User: The target is a carboxymuconolactone decarboxylase from the Bacteroidota/Chlorobiota group: MPHVDIPSKLPGITGLLDAWPEPGKPIRDVTQFILRGPNTLTEGERELIASVVCTGNECQFCSNAHVITAARYVGSVDAVRSILANPFGGQVSDRVAHLLTIAGAVRTSGANVTDEMVAAARAAGATDVEIHDTVLIAALFSYYNRYVDGMATDLPSDAMYYEVLADRLTTDGYIRREAANGTH

The starting design is a 68-residue minibinder: DEYDPDSPEARRNSLRNARNVLAWVPPEEGVEAARAFERIKAESEARGTVIPTADERRELRRLLARVV

A model of the two together, with the target as the first chain:
Amino acid sequence: MPHVDIPSKLPGITGLLDAWPEPGKPIRDVTQFILRGPNTLTEGERELIASVVCTGNECQFCSNAHVITAARYVGSVDAVRSILANPFGGQVSDRVAHLLTIAGAVRTSGANVTDEMVAAARAAGATDVEIHDTVLIAALFSYYNRYVDGMATDLPSDAMYYEVLADRLTTDGYIRREAANGTH
Amino acid sequence: DEYDPDSPEARRNSLRNARNVLAWVPPEEGVEAARAFERIKAESEARGTVIPTADERRELRRLLARVV
């Protein structure tokens, strides 16, 4: 049960951002930009970065949502979990594996990102923008994980909820609508 | 472990699961999804089953995705 009244029925992060739309809207806009905007990292690679953070922080709502969302790009939940357990196992490039390693360091503490990690990512072909975006996504999803769990938000027990949420995230992105963009 | 929307269990439970998803949604936001749920439930019953067609299950998921 949530620690305080949340003026929205929706669970997890969706309820928090709808309940407090003044801070919620800017947060959705940043998330939409970095997760779905133009990028040399694919949407699936960015969802893998989010999944490293959510699973590492043990946020059940966010792990359920983002592992399933990443699976839409990767092919299956089992494939996502295999990548997270061994990023260097050949299912992603070494470039992406090094970026996932950086994301894992950021989630514990930003100071855990070392010169050696950055140098290894560059040697594998990561650009400075890709390293920046990886760190930004990792920090952003640590924010979400702490907010969701810190408020003790509701956690849907039915897997279909997270499948439907992943449908939204892959089809419509991170802006939860007003219907029909461009009519309001 | 991994949810399979086409498994026999998921197909049999799809209307129940859709209703459970709708229960999270503010009623005024879920009107179209609720209407489709009731229509698809009634059409399944007219065919003598509790299992919607694959197209009907996809329609429900699409409408629910718009409101979660």

Where do they meet?

Advisor: The binder's first and third helices lie against the target helix spanning A159 to R168, where M160, Y161, V164 and L165 offer nonpolar surface beside acidic E163 and D167. Target loops add K9 to P11, D154 to D158, and R176. All structures and binding effects here are computed predictions, with no experimental measurement behind them.

User: Call the best design so far the reference. What does swapping A to V at position 65 do?

Advisor: The variant ranks lower. In the third helix, valine keeps alanine's contacts with target D167 and R168 and adds V164, while binder R61 shifts its packing from target M160 to E163. A branched side chain may fit this helical position poorly.

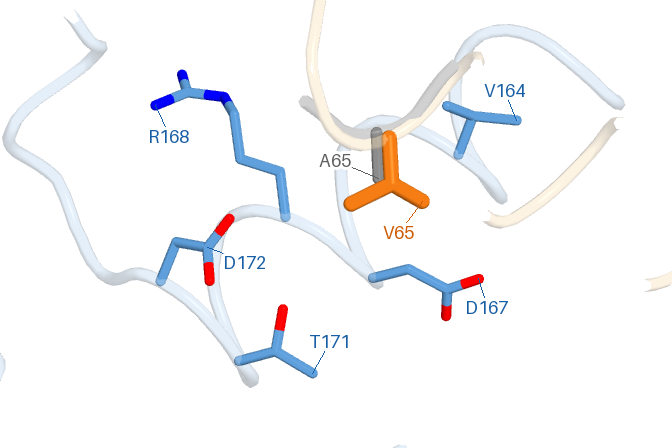
A to V at position 65, with the old side chain gray, the new one orange, and target residues including V164, D167 and R168 blue. Dashes in these pictures mark polar contacts in a single prediction; the description keeps to bonds found in a majority of the models.

User: What about E to D at position 2, A to V at position 18 and R to Q at position 61 together?

Advisor: The ranking is about level. Binder D2, in the opening loop, stays beside target V77 and D78, and V18, in the first helix, rests on target M160, which alanine only grazes. In the third helix, Q61 touches target V164 but lacks arginine's salt bridges to E163 and D167. Gains and losses may cancel.

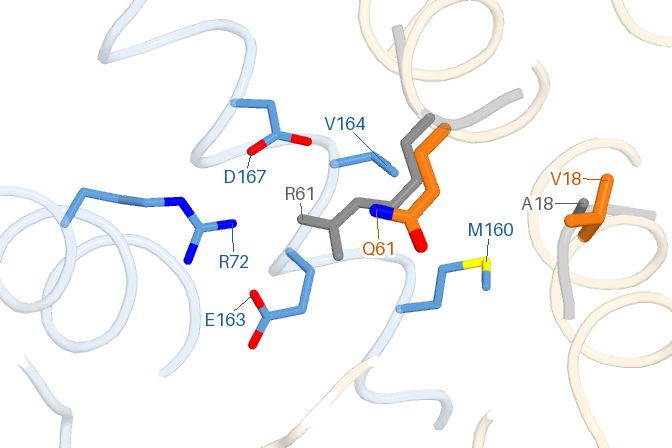
R to Q at position 61 and A to V at position 18, with target M160, E163, V164 and D167.

User: And V to E at position 68?

Advisor: It is predicted to bind far worse. The binder's terminal valine nestles against target Y161, V164 and L165, and its backbone hydrogen-bonds to R168 and R176. The glutamate variant cannot be placed reliably, but a charge plausibly suits that nonpolar patch badly.

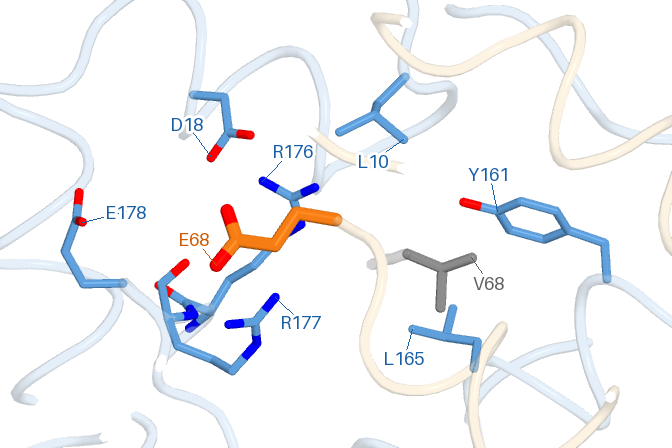
V to E at position 68, laid onto the earlier design's pose, with target Y161, L165 and R176.

User: How does R to Q at position 61 fare alone?

Advisor: It ranks far lower. Glutamine touches target V164 and hydrogen-bonds to D167, but gives up both salt bridges and the packing against M160. The accompanying swaps at positions 2 and 18 apparently compensate in the earlier variant, though neither can be credited individually.

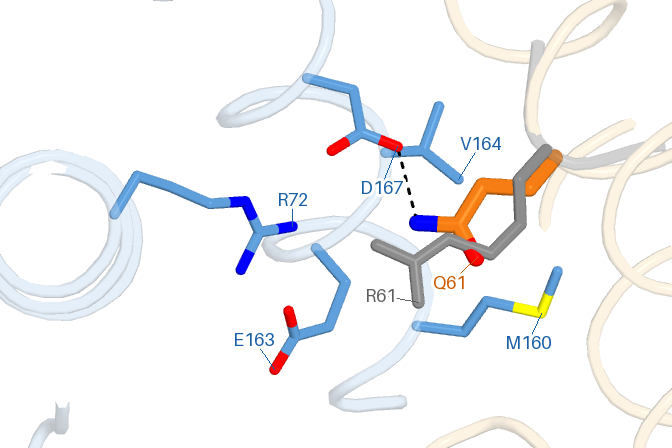
R to Q at position 61, with target M160, E163, V164 and D167.

User: And R to N at position 61?

Advisor: The predicted effect is strongly negative. No dependable binding arrangement emerges, so the new contacts are unknown. Short, neutral asparagine probably cannot replace arginine's pairing with target E163 and D167.

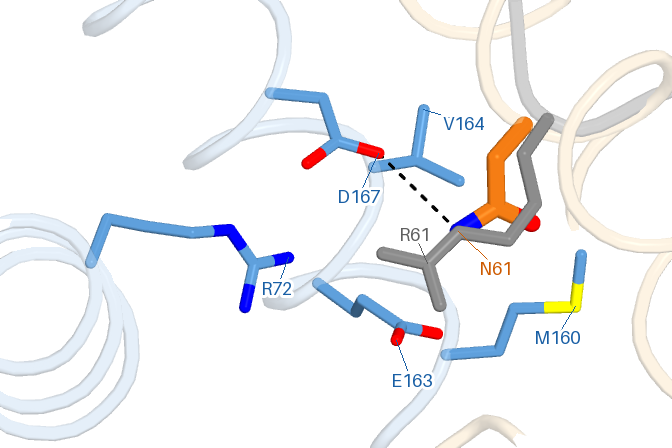
R to N at position 61, with target E163 and D167.

User: What happens with A to S at position 23?

Advisor: The predicted effect is neutral. This first-helix residue hydrogen-bonds to target K9 through its backbone, which serine does too.

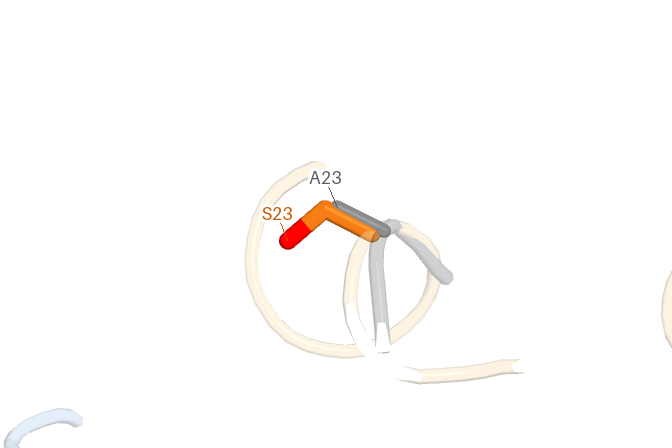
A to S at position 23, with no target residue near enough to draw.

User: What about R to K at position 61?

Advisor: It ranks about even with the reference. Lysine keeps the contact with target M160 and the salt bridge to E163, and adds V164, but loses the bridge to D167. Binder R57 also pairs with target E163. Set beside the neutral single swaps, this suggests that a long, positive side chain is useful here.

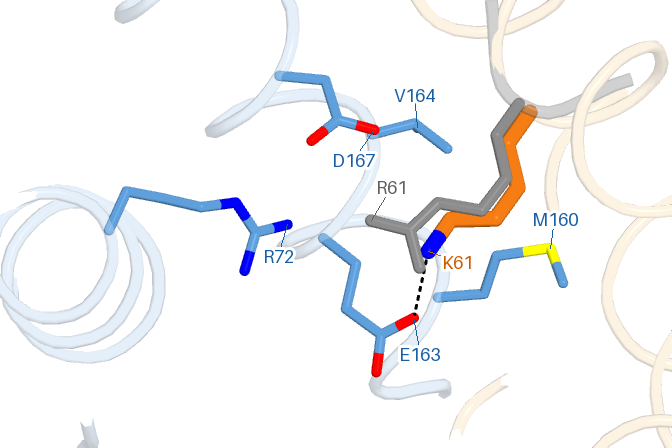
R to K at position 61, with target M160, E163, V164 and D167.

User: And V to I at position 21?

Advisor: Predicted binding hardly changes. Either side chain reaches from the first helix to target M160 and Y161, so there seems to be room for the extra carbon. Binder R61 loses its bridge to target E163 without an evident net cost.

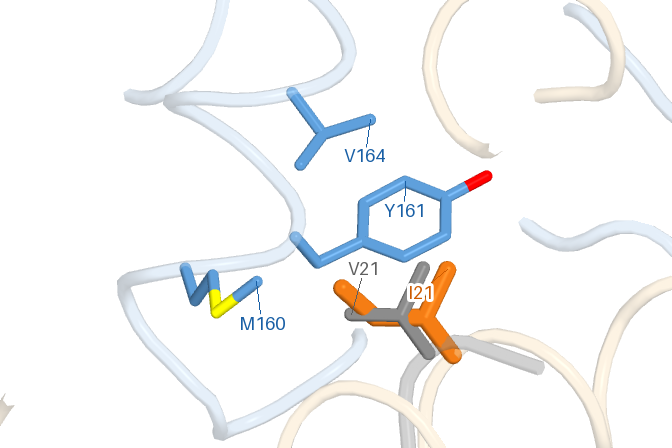
V to I at position 21, with target M160, Y161 and V164.

User: What does N to G at position 17 do?

Advisor: The rank stays much the same. Glycine gives up this first-helix position's packing against target M160, while binder R16 gains a salt bridge to target D158, possibly offsetting the loss.

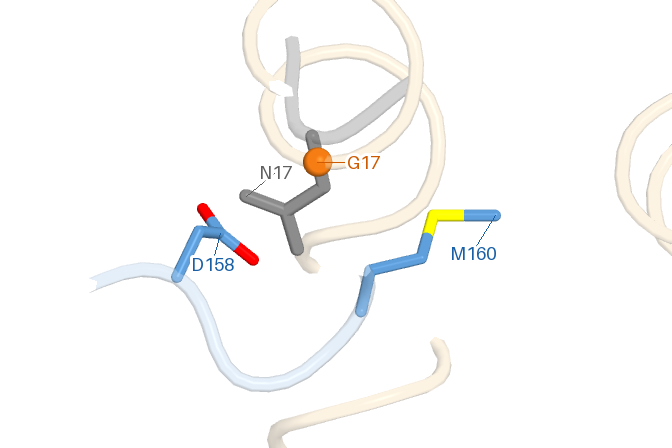
N to G at position 17, with target D158 and M160.

User: How about N to H at position 17, A to E at position 23 and L to A at position 63?

Advisor: This variant is predicted to bind better and becomes the reference, carrying all three swaps forward. Binder H17 keeps the contact with target M160 and now also lies against D158 and hydrogen-bonds to it. Binder E23 retains the backbone bond to target K9, and position 63, in the third helix, makes no lasting target contact either way. Histidine's polar ring is a plausible explanation, but no variant isolates it.

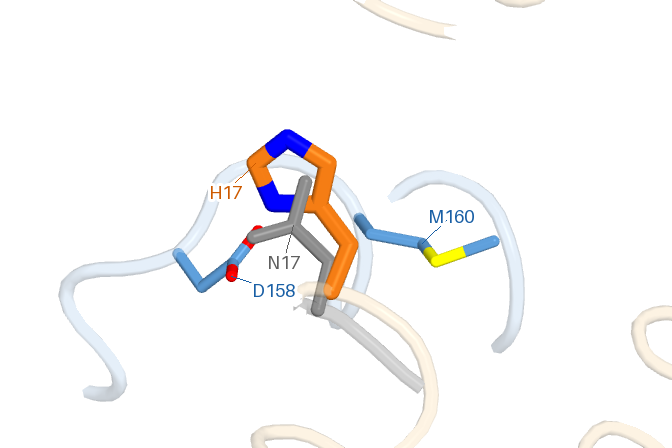
N to H at position 17, with target D158 and M160.

User: From that reference, what does E to D at position 2 do?

Advisor: It leaves the ranking essentially unchanged. The loop residue trades contact with target S76 for V77, and its negative charge remains near target D78.

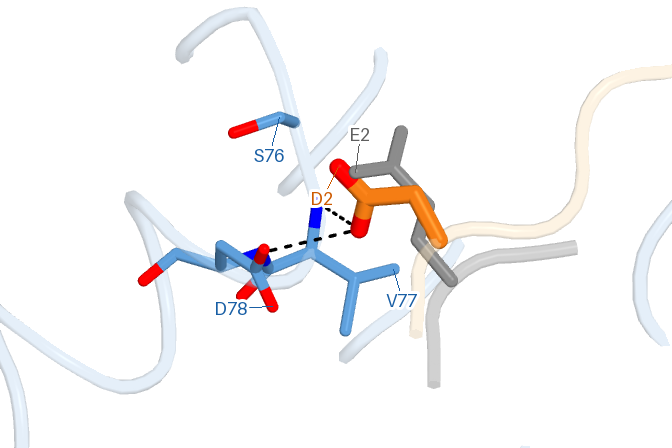
E to D at position 2, with target S76, V77 and D78.

User: And W to P at position 24?

Advisor: The predicted effect is negative. Tryptophan's broad ring spans target P11, D154, P156 and Y161, whereas proline reaches only K9. Binder E23 also loses its backbone bond to target K9. Both the lost surface and proline's tendency to distort a helix may contribute.

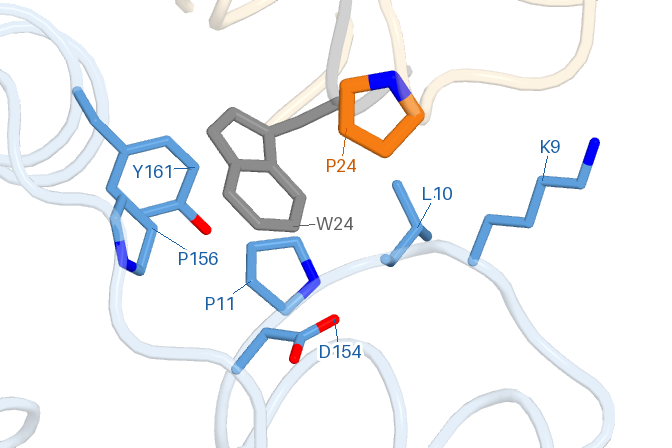
W to P at position 24, with target K9, P11, D154, P156 and Y161.

User: What about D to N at position 1?

Advisor: The variant ranks about the same. Aspartate at the binder's tip has no persistent partner, and asparagine merely brushes target R81.

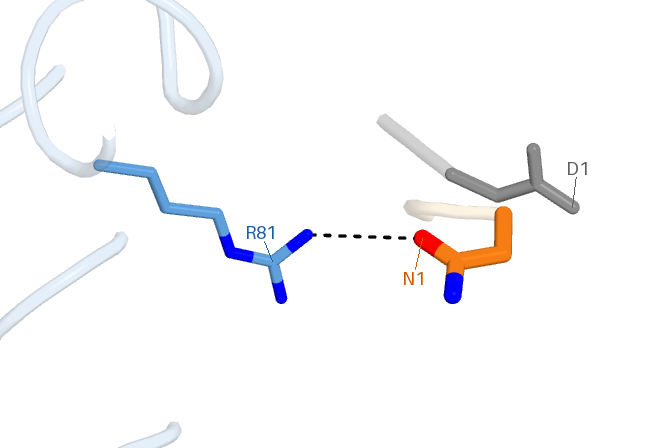
D to N at position 1, with target R81.

User: And V to A at position 68?

Advisor: It is predicted to bind worse. Alanine still touches target Y161, but loses V164, L165 and the backbone bonds to R168 and R176. A methyl group seems too small to seat the binder's end in this patch.

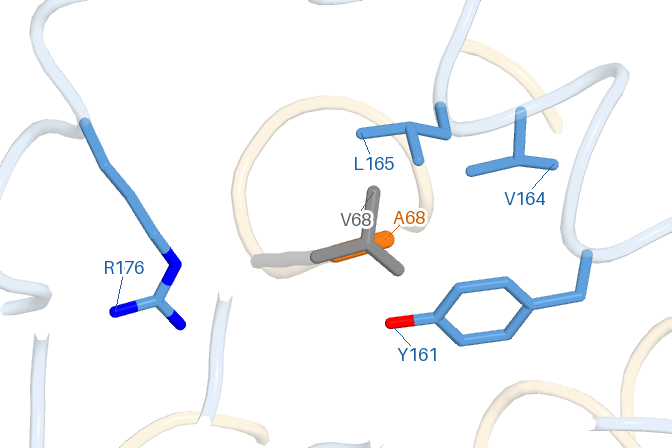
V to A at position 68, with target Y161, V164, L165 and R176.

User: What comes of D to N at position 1, E to D at position 2 and V to T at position 50?

Advisor: Together their predicted effect is neutral. Binder loop positions 1 and 50 have no stable hold on the target before or after, and D2 still puts a negative charge near target D78.

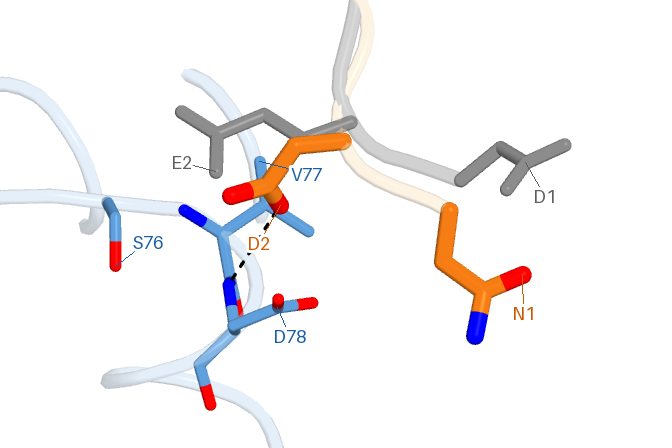
E to D at position 2 and D to N at position 1, with target S76, V77 and D78.

User: How about E to D at position 23, P to D at position 27 and V to A at position 68?

Advisor: The combination ranks lower. Binder D23 keeps the backbone bond to target K9, and D27, in the second helix, forms a salt bridge with that lysine, which proline only skims. However, A68 again loses target V164 and L165. Since that swap is unfavorable alone, it probably drives this result.

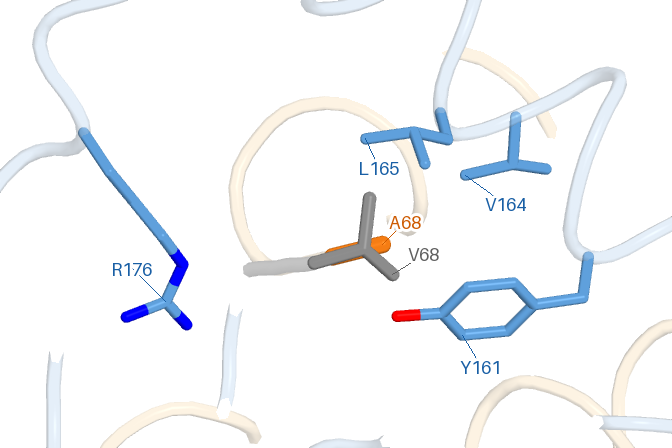
V to A at position 68, with target Y161, V164, L165 and R176.

User: And S to F at position 14?

Advisor: The predicted effect is positive, making this variant the reference. Serine in the first helix scarcely reaches target M160, while phenylalanine sits against it. Binder R61 leaves that methionine and regains its salt bridge to target E163. Aromatic rings pair well with methionine, so the gain may come from that packing, the restored bridge, or both.

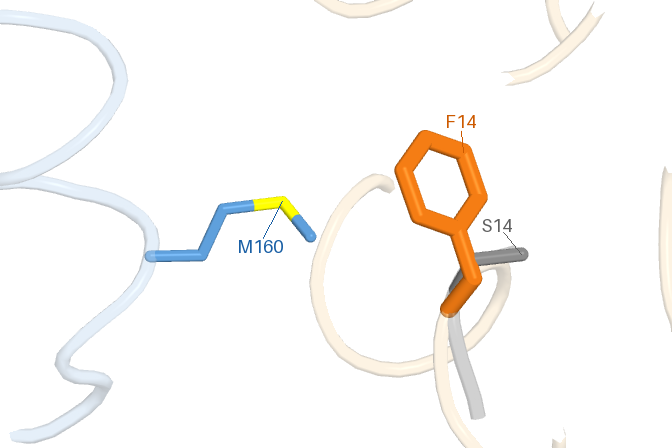
S to F at position 14, with target M160.

User: Which design is best overall?

Advisor: The one carrying F14, H17, E23 and A63, which ranks far higher than the start and has a confidently predicted interface: DEYDPDSPEARRNFLRHARNVLEWVPPEEGVEAARAFERIKAESEARGTVIPTADERRELRRALARVV

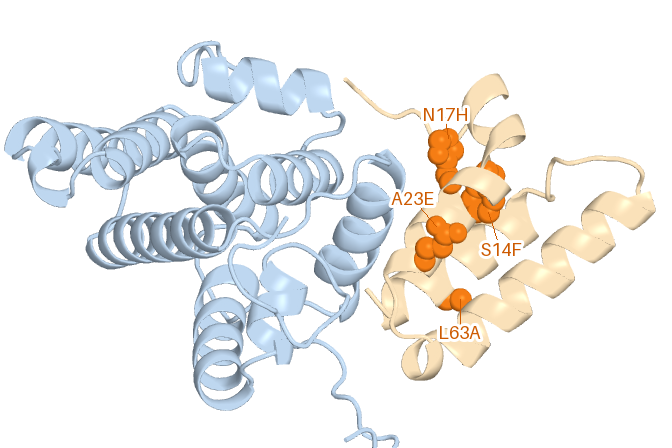
The whole final complex, with the target pale blue, the binder pale orange, and side chains that differ from the start as orange spheres.

User: What does this target want from a binder?

Advisor: The predictions favor nonpolar cover for the target's M160 to L165 stretch: an aromatic ring at binder position 14, valine or isoleucine at 21, and valine at 68, with tryptophan at 24 reaching across to the neighboring loops. At the acidic edge, they favor arginine or lysine at 61, facing target E163. Histidine at 17 may help beside target D158, though it appears only in combination.

They tolerate the swaps tried at binder positions 1, 2 and 23. They argue against valine at 65, proline at 24, a lone swap to a neutral amide at 61, and a smaller or negatively charged side chain at 68.